A binder for this site on the toxin ParE1/3/4 had to cover a mostly helical surface where leucine, valine, phenylalanine and several alanines lay among acidic side chains and a few arginines. The chemical problem was to bury the nonpolar patches while accommodating the charges around them. All structures and binding effects described here were computed, and none was measured.

Target sequence: MTRLTVSAEAQVDLDGIAEYIARDNLAAAEQFVDKLAGMFDRLCEGPGIGSPRDDLMPGLRGRAFGSYIIYYLARHEVLEIVRVIHGARDQAKIFGALPNPSD

Starting minibinder sequence: QEDREERLERLAEYFKRFEELLEQYQEALENGEDSRDAVIIYLELRIYRVIMKFFLRELEEEEEEEEEEEEEEE

The two are predicted to dock like this:
């Protein structure tokens, strides 16, 4: 059974997204939560539904989720959510500014 | 433009949803601390807490504005 982990950075990403949406529409923020939970389940069941993004980080995959992209690593029965980032942001700059945790 | 009563009713709905998630979380923990369900529900709780804090802050700001209007009336 695939285990799910969510990085500290991804948790902060999600907090900010939730606050942004809730300022405009609380019902939309509720729907975001429900849809996100469903997407994480789907990623655990089939990590291949996202696209490879080795250009950003070795082994990284990305899956579109509304206006955001869920970035994750799929390893030995573990799915790790690395970041959740708005698609209009400069993805390469964001990943280039973050040190590789294995260093 | 919502009145105070409608906002309080929506707040009560968010508390109800939060309590439902807490019950689901406790059940998920019985099946494993690192279970997929427990991790997902924890994230839902985290996000719902953000939503509730934002809503409460908005209500407090509205009360402060009412107090300022009463002081300016004189």
């Amino acid at each position: 059974m695939t285990r799910l982990t969510v990085s500290a950075e991804a948790q902060v990403d999600l907090d900010g997204i939730a606050e942004y949406i809730a300022r405009d529409n609380l019902a939309a923020a509720e729907q975001f939560v429900d849809k996100l939970a469903g997407m994480f389940d789907r990623l655990c069941e089939g990590p291949g539904i996202g696209s490879p993004r080795d250009d950003l980080m070795p082994g990284l995959r990305g899956r579109a989720f509304g206006s955001y992209i869920i970035y994750y690593l799929a390893r030995h029965e573990v799915l790790e959510i690395v970041r959740v980032i708005h698609g209009a942001r400069d993805q390469a700059k964001i990943f280039g500014a973050l040190p590789n945790p294995s260093d | 433009q919502e009145d105070r009563e409608e906002r309080l009713e929506r707040l009560a709905e968010y508390f109800k949803r939060f309590e439902e998630l807490l019950e689901q979380y406790q059940e998920a923990l019985e099946n494993g601390e690192d279970s997929r369900d427990a991790v997902i529900i924890y994230l839902e709780l985290r996000i719902y807490r953000v939503i509730m804090k934002f809503f409460l802050r908005e209500l407090e700001e509205e009360e402060e504005e009412e107090e300022e209007e009463e002081e300016e009336e004189e």

The binder met the target mainly through its second helix, aided by its first helix and the connecting loop. Each variant was built on, and compared with, the best design so far, called the incumbent. Residues belong to the binder unless marked as the target's.

R46F replaced an arginine in the second helix that hydrogen-bonded to target Q11, formed a salt bridge with target D15 and lay against both. The predicted effect on binding was severely detrimental, and the starting design was retained. The variant could not be placed reliably on the target, so its contacts were unknown. A phenyl ring can supply neither polar interaction, which suggested that the arginine was an anchor.

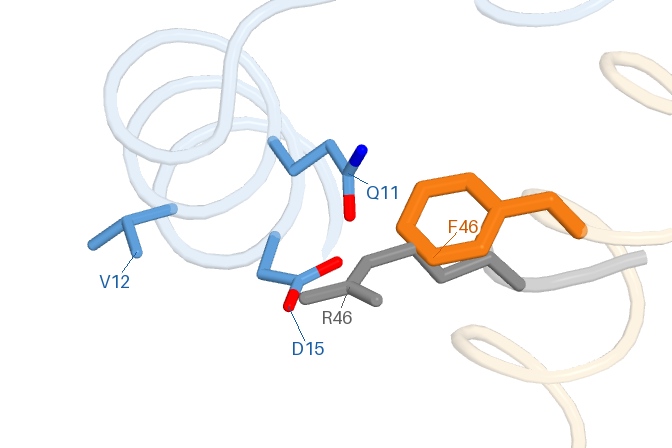
R46F beside target Q11, V12 and D15, with the old side chain gray, the new one orange and target residues blue. In every panel, a dashed line is a polar contact in that particular model; the discussion ignores those that don't recur across predictions.

I40W enlarged a second-helix residue that rested on target L4, A37 and F40. The modelled interaction lost strength against the incumbent, and isoleucine stayed. Tryptophan kept target A37 and F40 and reached target V33 and L36, but gave up target L4, while L43 shifted from target V6 to target L14. The ring probably fitted this recess poorly enough to disturb its neighbors.

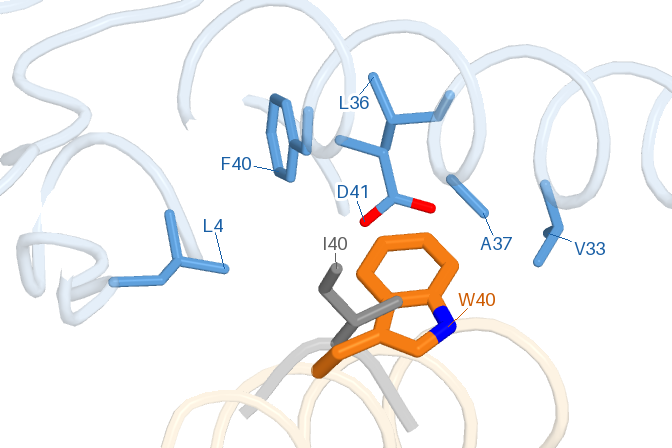
I40W with target L4, V33, L36, A37, F40 and D41.

Y14N shortened a first-helix tyrosine that lay against target L26 and E30. The variant was predicted to bind about equally and was not adopted. Asparagine hydrogen-bonded to target E30, while Y48 lost its own bond to that glutamate. The new polar contact may have offset what was lost.

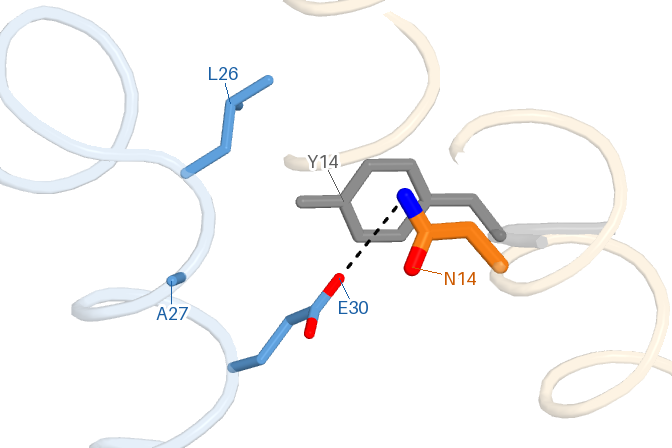
Y14N near target L26, A27 and E30.

R36W altered a second-helix arginine that formed salt bridges with target D41 and E45, hydrogen-bonded to the backbone of target T2 and touched target L4 and C44. Predicted binding went down, and the substitution was discarded. Tryptophan lay against target L4, F40 and D41 without those polar bonds, and I40 lost contact with target L4 and F40. The ring may have competed with I40 for the same surface.

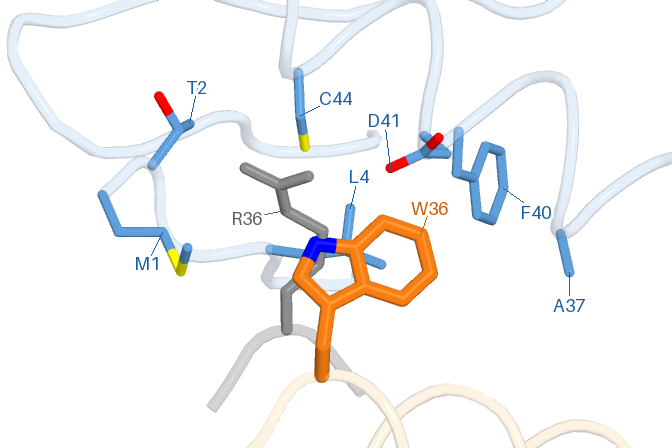
R36W with target M1, T2, L4, A37, F40, D41 and C44.

F54V reduced a side chain farther along the second helix that sat on target A22 and R23. The model indicated a stronger interface, and this variant became the incumbent. Valine kept both contacts and added target E19. Elsewhere, Y14 replaced Y48 as the hydrogen-bond partner of target E30, and binder D34 formed a salt bridge with target R3. A compact side chain plausibly let the helix settle better against the small alanine.

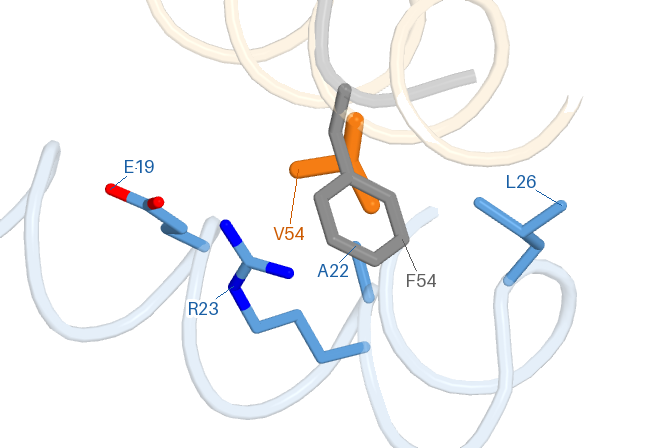
F54V beside target E19, A22, R23 and L26.

R36A, I47L and R57E were introduced together in the second helix. R36 had bonded to target T2, D41 and E45 and touched target C44; I47 had rested on target L14 and V33; R57 had paired with target E19 but lay near the like charge of target R23. The computed effect on binding was favorable, and all three were carried forward.

A36 retained only target C44, L47 kept the isoleucine's partners, and E57 formed a salt bridge with target R23. Y48 also gained a hydrogen bond to target D34. Turning repulsion into attraction at position 57 was a plausible contribution, although no substitution was tested alone. The polar bonds of R36 were evidently dispensable in this combination, pointing to bulk as the likelier problem with W36.

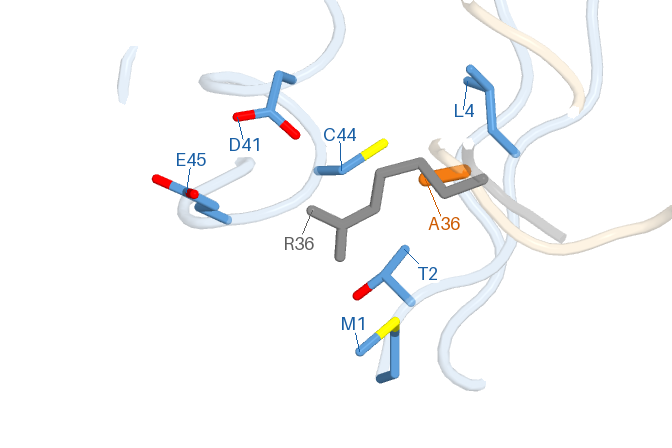
R36A with target M1, T2, L4, D41, C44 and E45.

I40M exchanged the isoleucine, now touching target L4, A37, F40 and D41, for an unbranched chain. The predicted interaction was weaker than the incumbent's, so I40 remained. Methionine contacted only target A37 and D41, and A36 lost target C44. Like tryptophan, it failed to hold target L4, suggesting that shape mattered here beyond hydrophobicity.

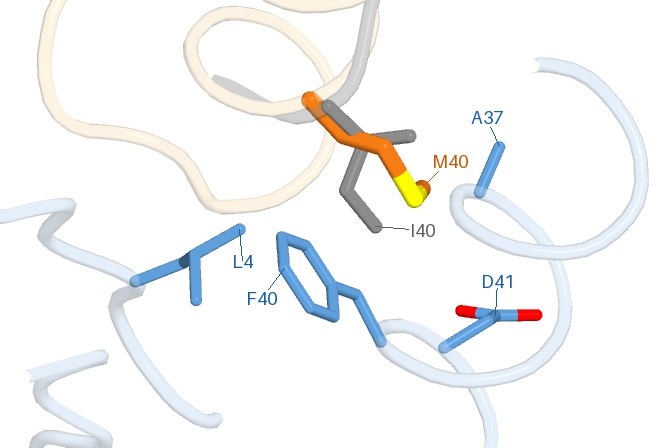
I40M beside target L4, A37, F40 and D41.

Y14N was tried again, now that the tyrosine both hydrogen-bonded to target E30 and lay against it. The variant was expected to bind worse and was set aside. Asparagine only grazed the glutamate. The earlier variant had gained a bond at this position whereas this one lost a bond, which probably explained the different outcomes.

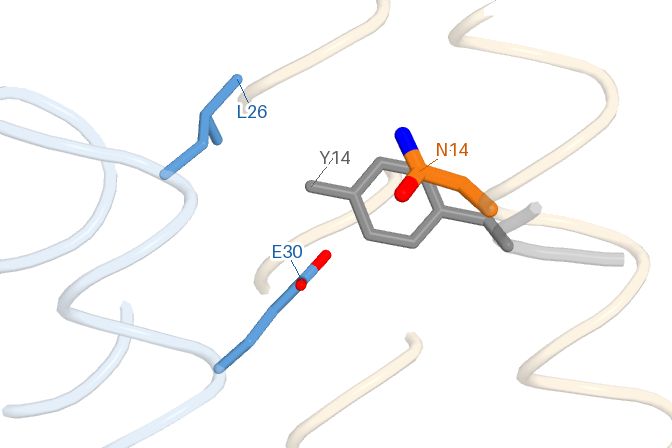
Y14N with target L26 and E30.

D34Y, Y48N and V54Q were combined. Binder D34, in the loop, had paired with target R3; Y48 had covered target E30 and V33 and hydrogen-bonded to target D34; V54 had touched target E19, A22 and R23. Predicted binding fell sharply, and none was kept. No dependable bound structure emerged. Removing a charge pair and two packing side chains at once may have been too much, but their separate costs were unknown.

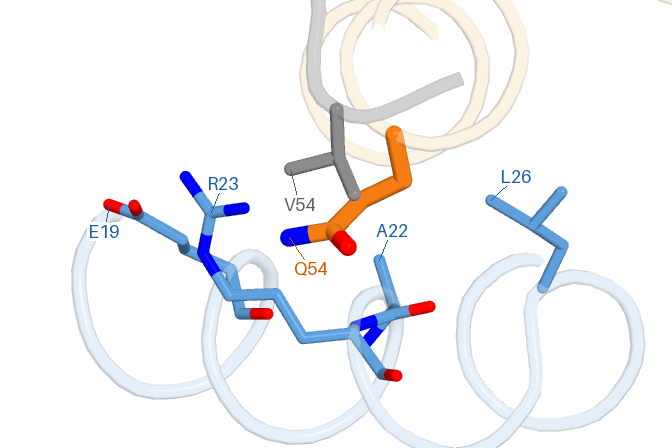
V54Q, with the variant laid onto the earlier design's pose, near target E19, A22, R23 and L26.

E13R reversed the charge of a first-helix residue that had no persistent target contact. In the model the interface strengthened, and the variant became the incumbent. Arginine merely brushed target E30, and I51 lost contact with target A22, so direct contacts explained little. A better charge match to the acidic target surface was a possible cause.

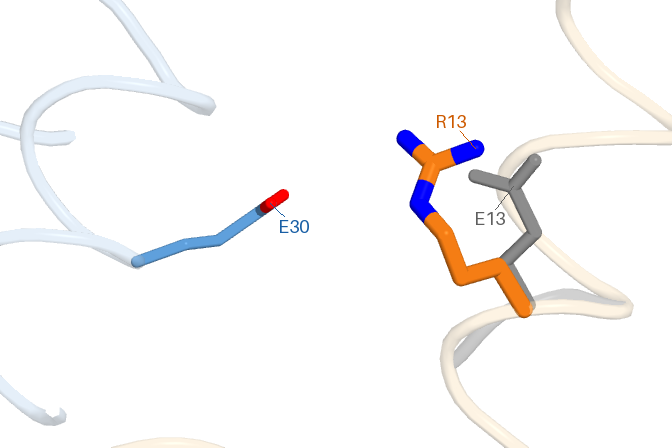
E13R near target E30.

E65A removed a charge late in the second helix, where the glutamate had no lasting contact with the target. The predicted effect on binding was neutral, and the incumbent stood. Alanine likewise made no regular contact, consistent with a position outside the interface.

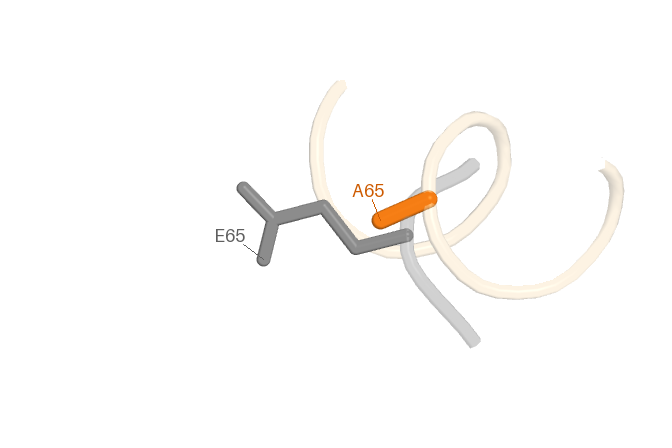
E65A, with no target residue close enough to be drawn.

E58K reversed a second-helix charge that only skimmed target A22, R23 and L26. The modelled interaction kept the incumbent's strength, and the substitution was not retained. Lysine hydrogen-bonded to the backbone of target A22 and R23 and lay along that arginine. Such peripheral bonds may have gained little over bonds to water, or been offset by the neighboring positive charge.

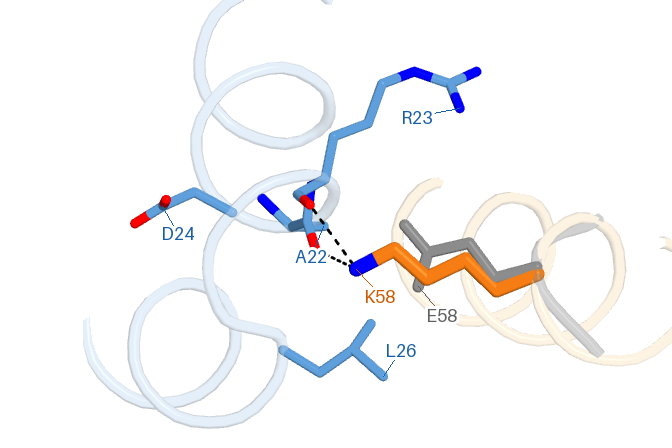
E58K beside target A22, R23, D24 and L26.

E44Q neutralized a second-helix glutamate that rested on target V33 and A37, close to the like charge of target D34. The variant was predicted to bind about as well, and E44 was kept. Glutamine preserved the packing and hydrogen-bonded to target D34, which Y48 now also lay against. These apparently helpful contacts did not account for the unchanged outcome.

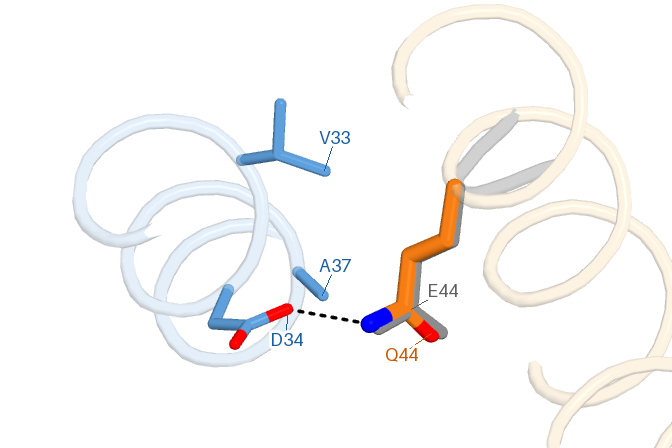
E44Q with target V33, D34 and A37.

Y25H, L43T and E58K were made together. Y25, in the first helix, had no consistent target contact; L43, in the second, sat on target L14 and F40; E58 skimmed target A22, R23 and L26. Computed binding held level, and the incumbent was unchanged. H25 stayed clear, T43 only lightly touched target V6, L14, L36 and F40, and K58 repeated its backbone bonds. Since E58K alone had been neutral, position 43 seemed to tolerate a smaller residue, although compensation could not be excluded.

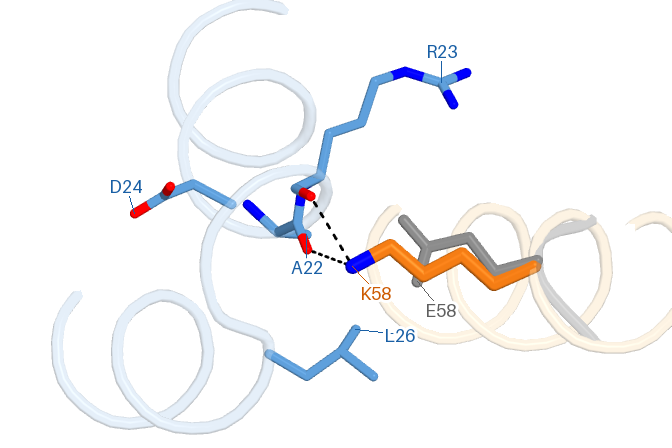
E58K near target A22, R23, D24 and L26.

V54W put a large ring in place of the valine touching target E19, A22 and R23. The model showed a weakened interface, and valine was retained. Tryptophan lay on target A22 and R23 and hydrogen-bonded to the alanine's backbone, but lost target E19. The salt bridge between E57 and target R23 also disappeared, as did the contact of I51 with target E30. Together with F54V, this suggested that aromatic bulk suited the position poorly.

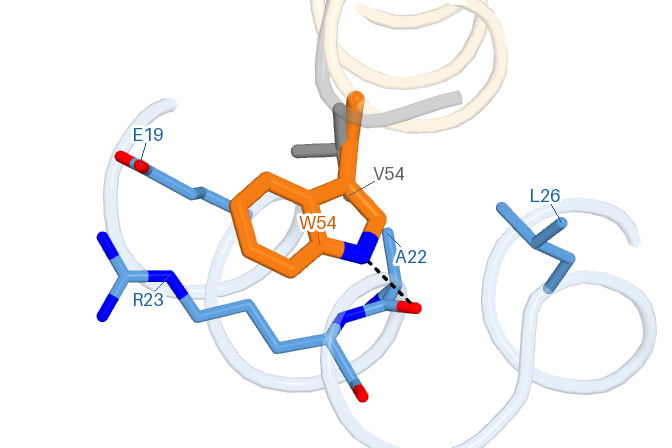
V54W beside target E19, A22, R23 and L26.

Y14F, Y48M and I51L jointly altered the residues around target E30. Y14 had hydrogen-bonded to it; Y48 had covered it and target V33 while bonding to target D34; I51 had touched it and target A29. The predicted effect was detrimental, and all three were dropped.

F14 lay on target L26 and E30, M48 made no sustained contact, and L51 spread across target A18, A22, L26, A29 and E30. R10 lost its salt bridge with target E30, and V50 lost target A18. Wider nonpolar contact apparently could not make up for the missing polar partners of the acids, though no single substitution could be blamed.

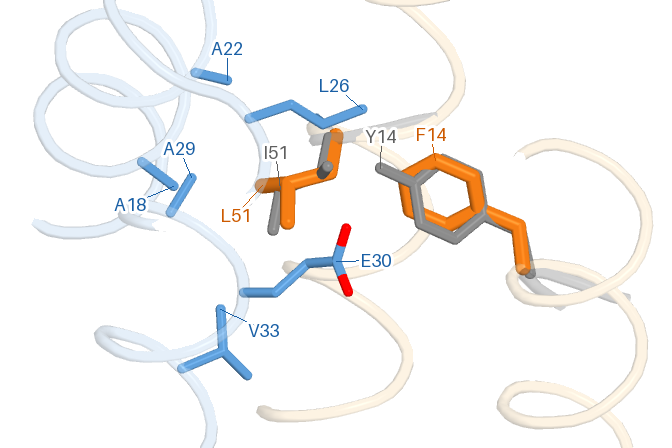
I51L and Y14F with target A18, A22, L26, A29, E30 and V33.

L22K placed a charge at a first-helix position with no stable target contact. The computed interaction matched the incumbent's in strength, and leucine stayed. Lysine also remained out of contact, probably too distant for its charge to matter.

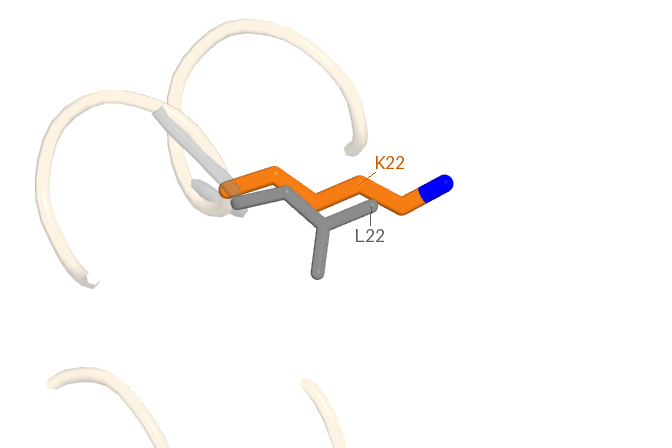
L22K, with no target residue near enough to be drawn.

D34N neutralized the binder's loop aspartate, which formed a salt bridge with target R3 and a backbone-to-backbone hydrogen bond with target L4. The variant was expected to bind about equally and was not taken forward. Asparagine barely reached either residue, suggesting that these contacts at the edge of the site contributed little.

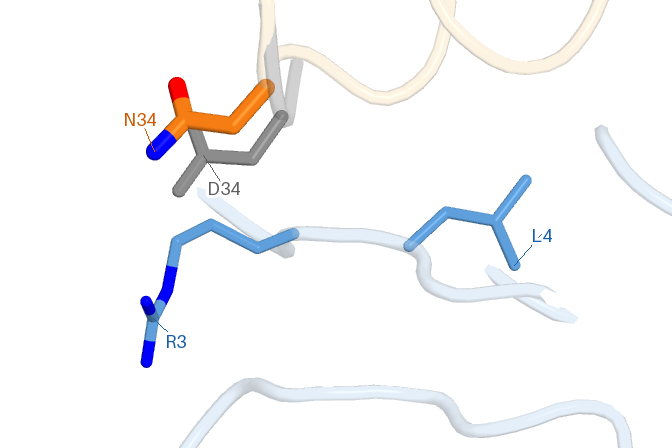
D34N beside target R3 and L4.

The best design overall carried E13R, R36A, I47L, F54V and R57E. It was predicted to bind far better than the starting design, with a confidently modelled interface.

Final sequence: QEDREERLERLARYFKRFEELLEQYQEALENGEDSADAVIIYLELRLYRVIMKVFLEELEEEEEEEEEEEEEEE

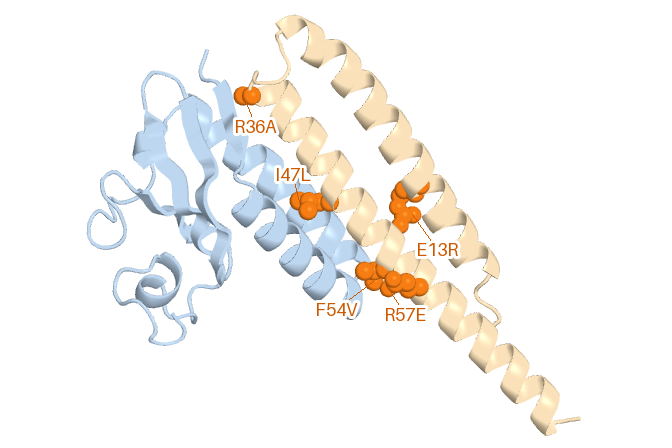
The final complex, with the target pale blue, the binder pale orange and side chains that differ from the start shown as orange spheres.

The predictions favored a helix presenting moderately sized aliphatic side chains, flanked by polar partners for the target's charges. Isoleucine suited position 40, over target L4, A37 and F40, and valine suited position 54, over target A22. L43, L47, V50 and I51 completed the nonpolar stripe, although their individual requirements were not isolated.

Along the flanks, the predictions favored arginine at 46 for target Q11 and D15, tyrosine at 14 for target E30, and arginine over glutamate at 13. The favored design also paired R10 with target E30, and R17 and Y48 with target D34. Glutamate at 57, facing target R23, and alanine at 36 were supported only as part of a combination.

The predictions argued against tryptophan at 36, 40 or 54, methionine at 40, phenylalanine at 46, and stripping the polar partners from target E30 and D34. They were indifferent to the charge changes tried at binder positions 22, 34, 44, 58 and 65, even where these added a hydrogen bond.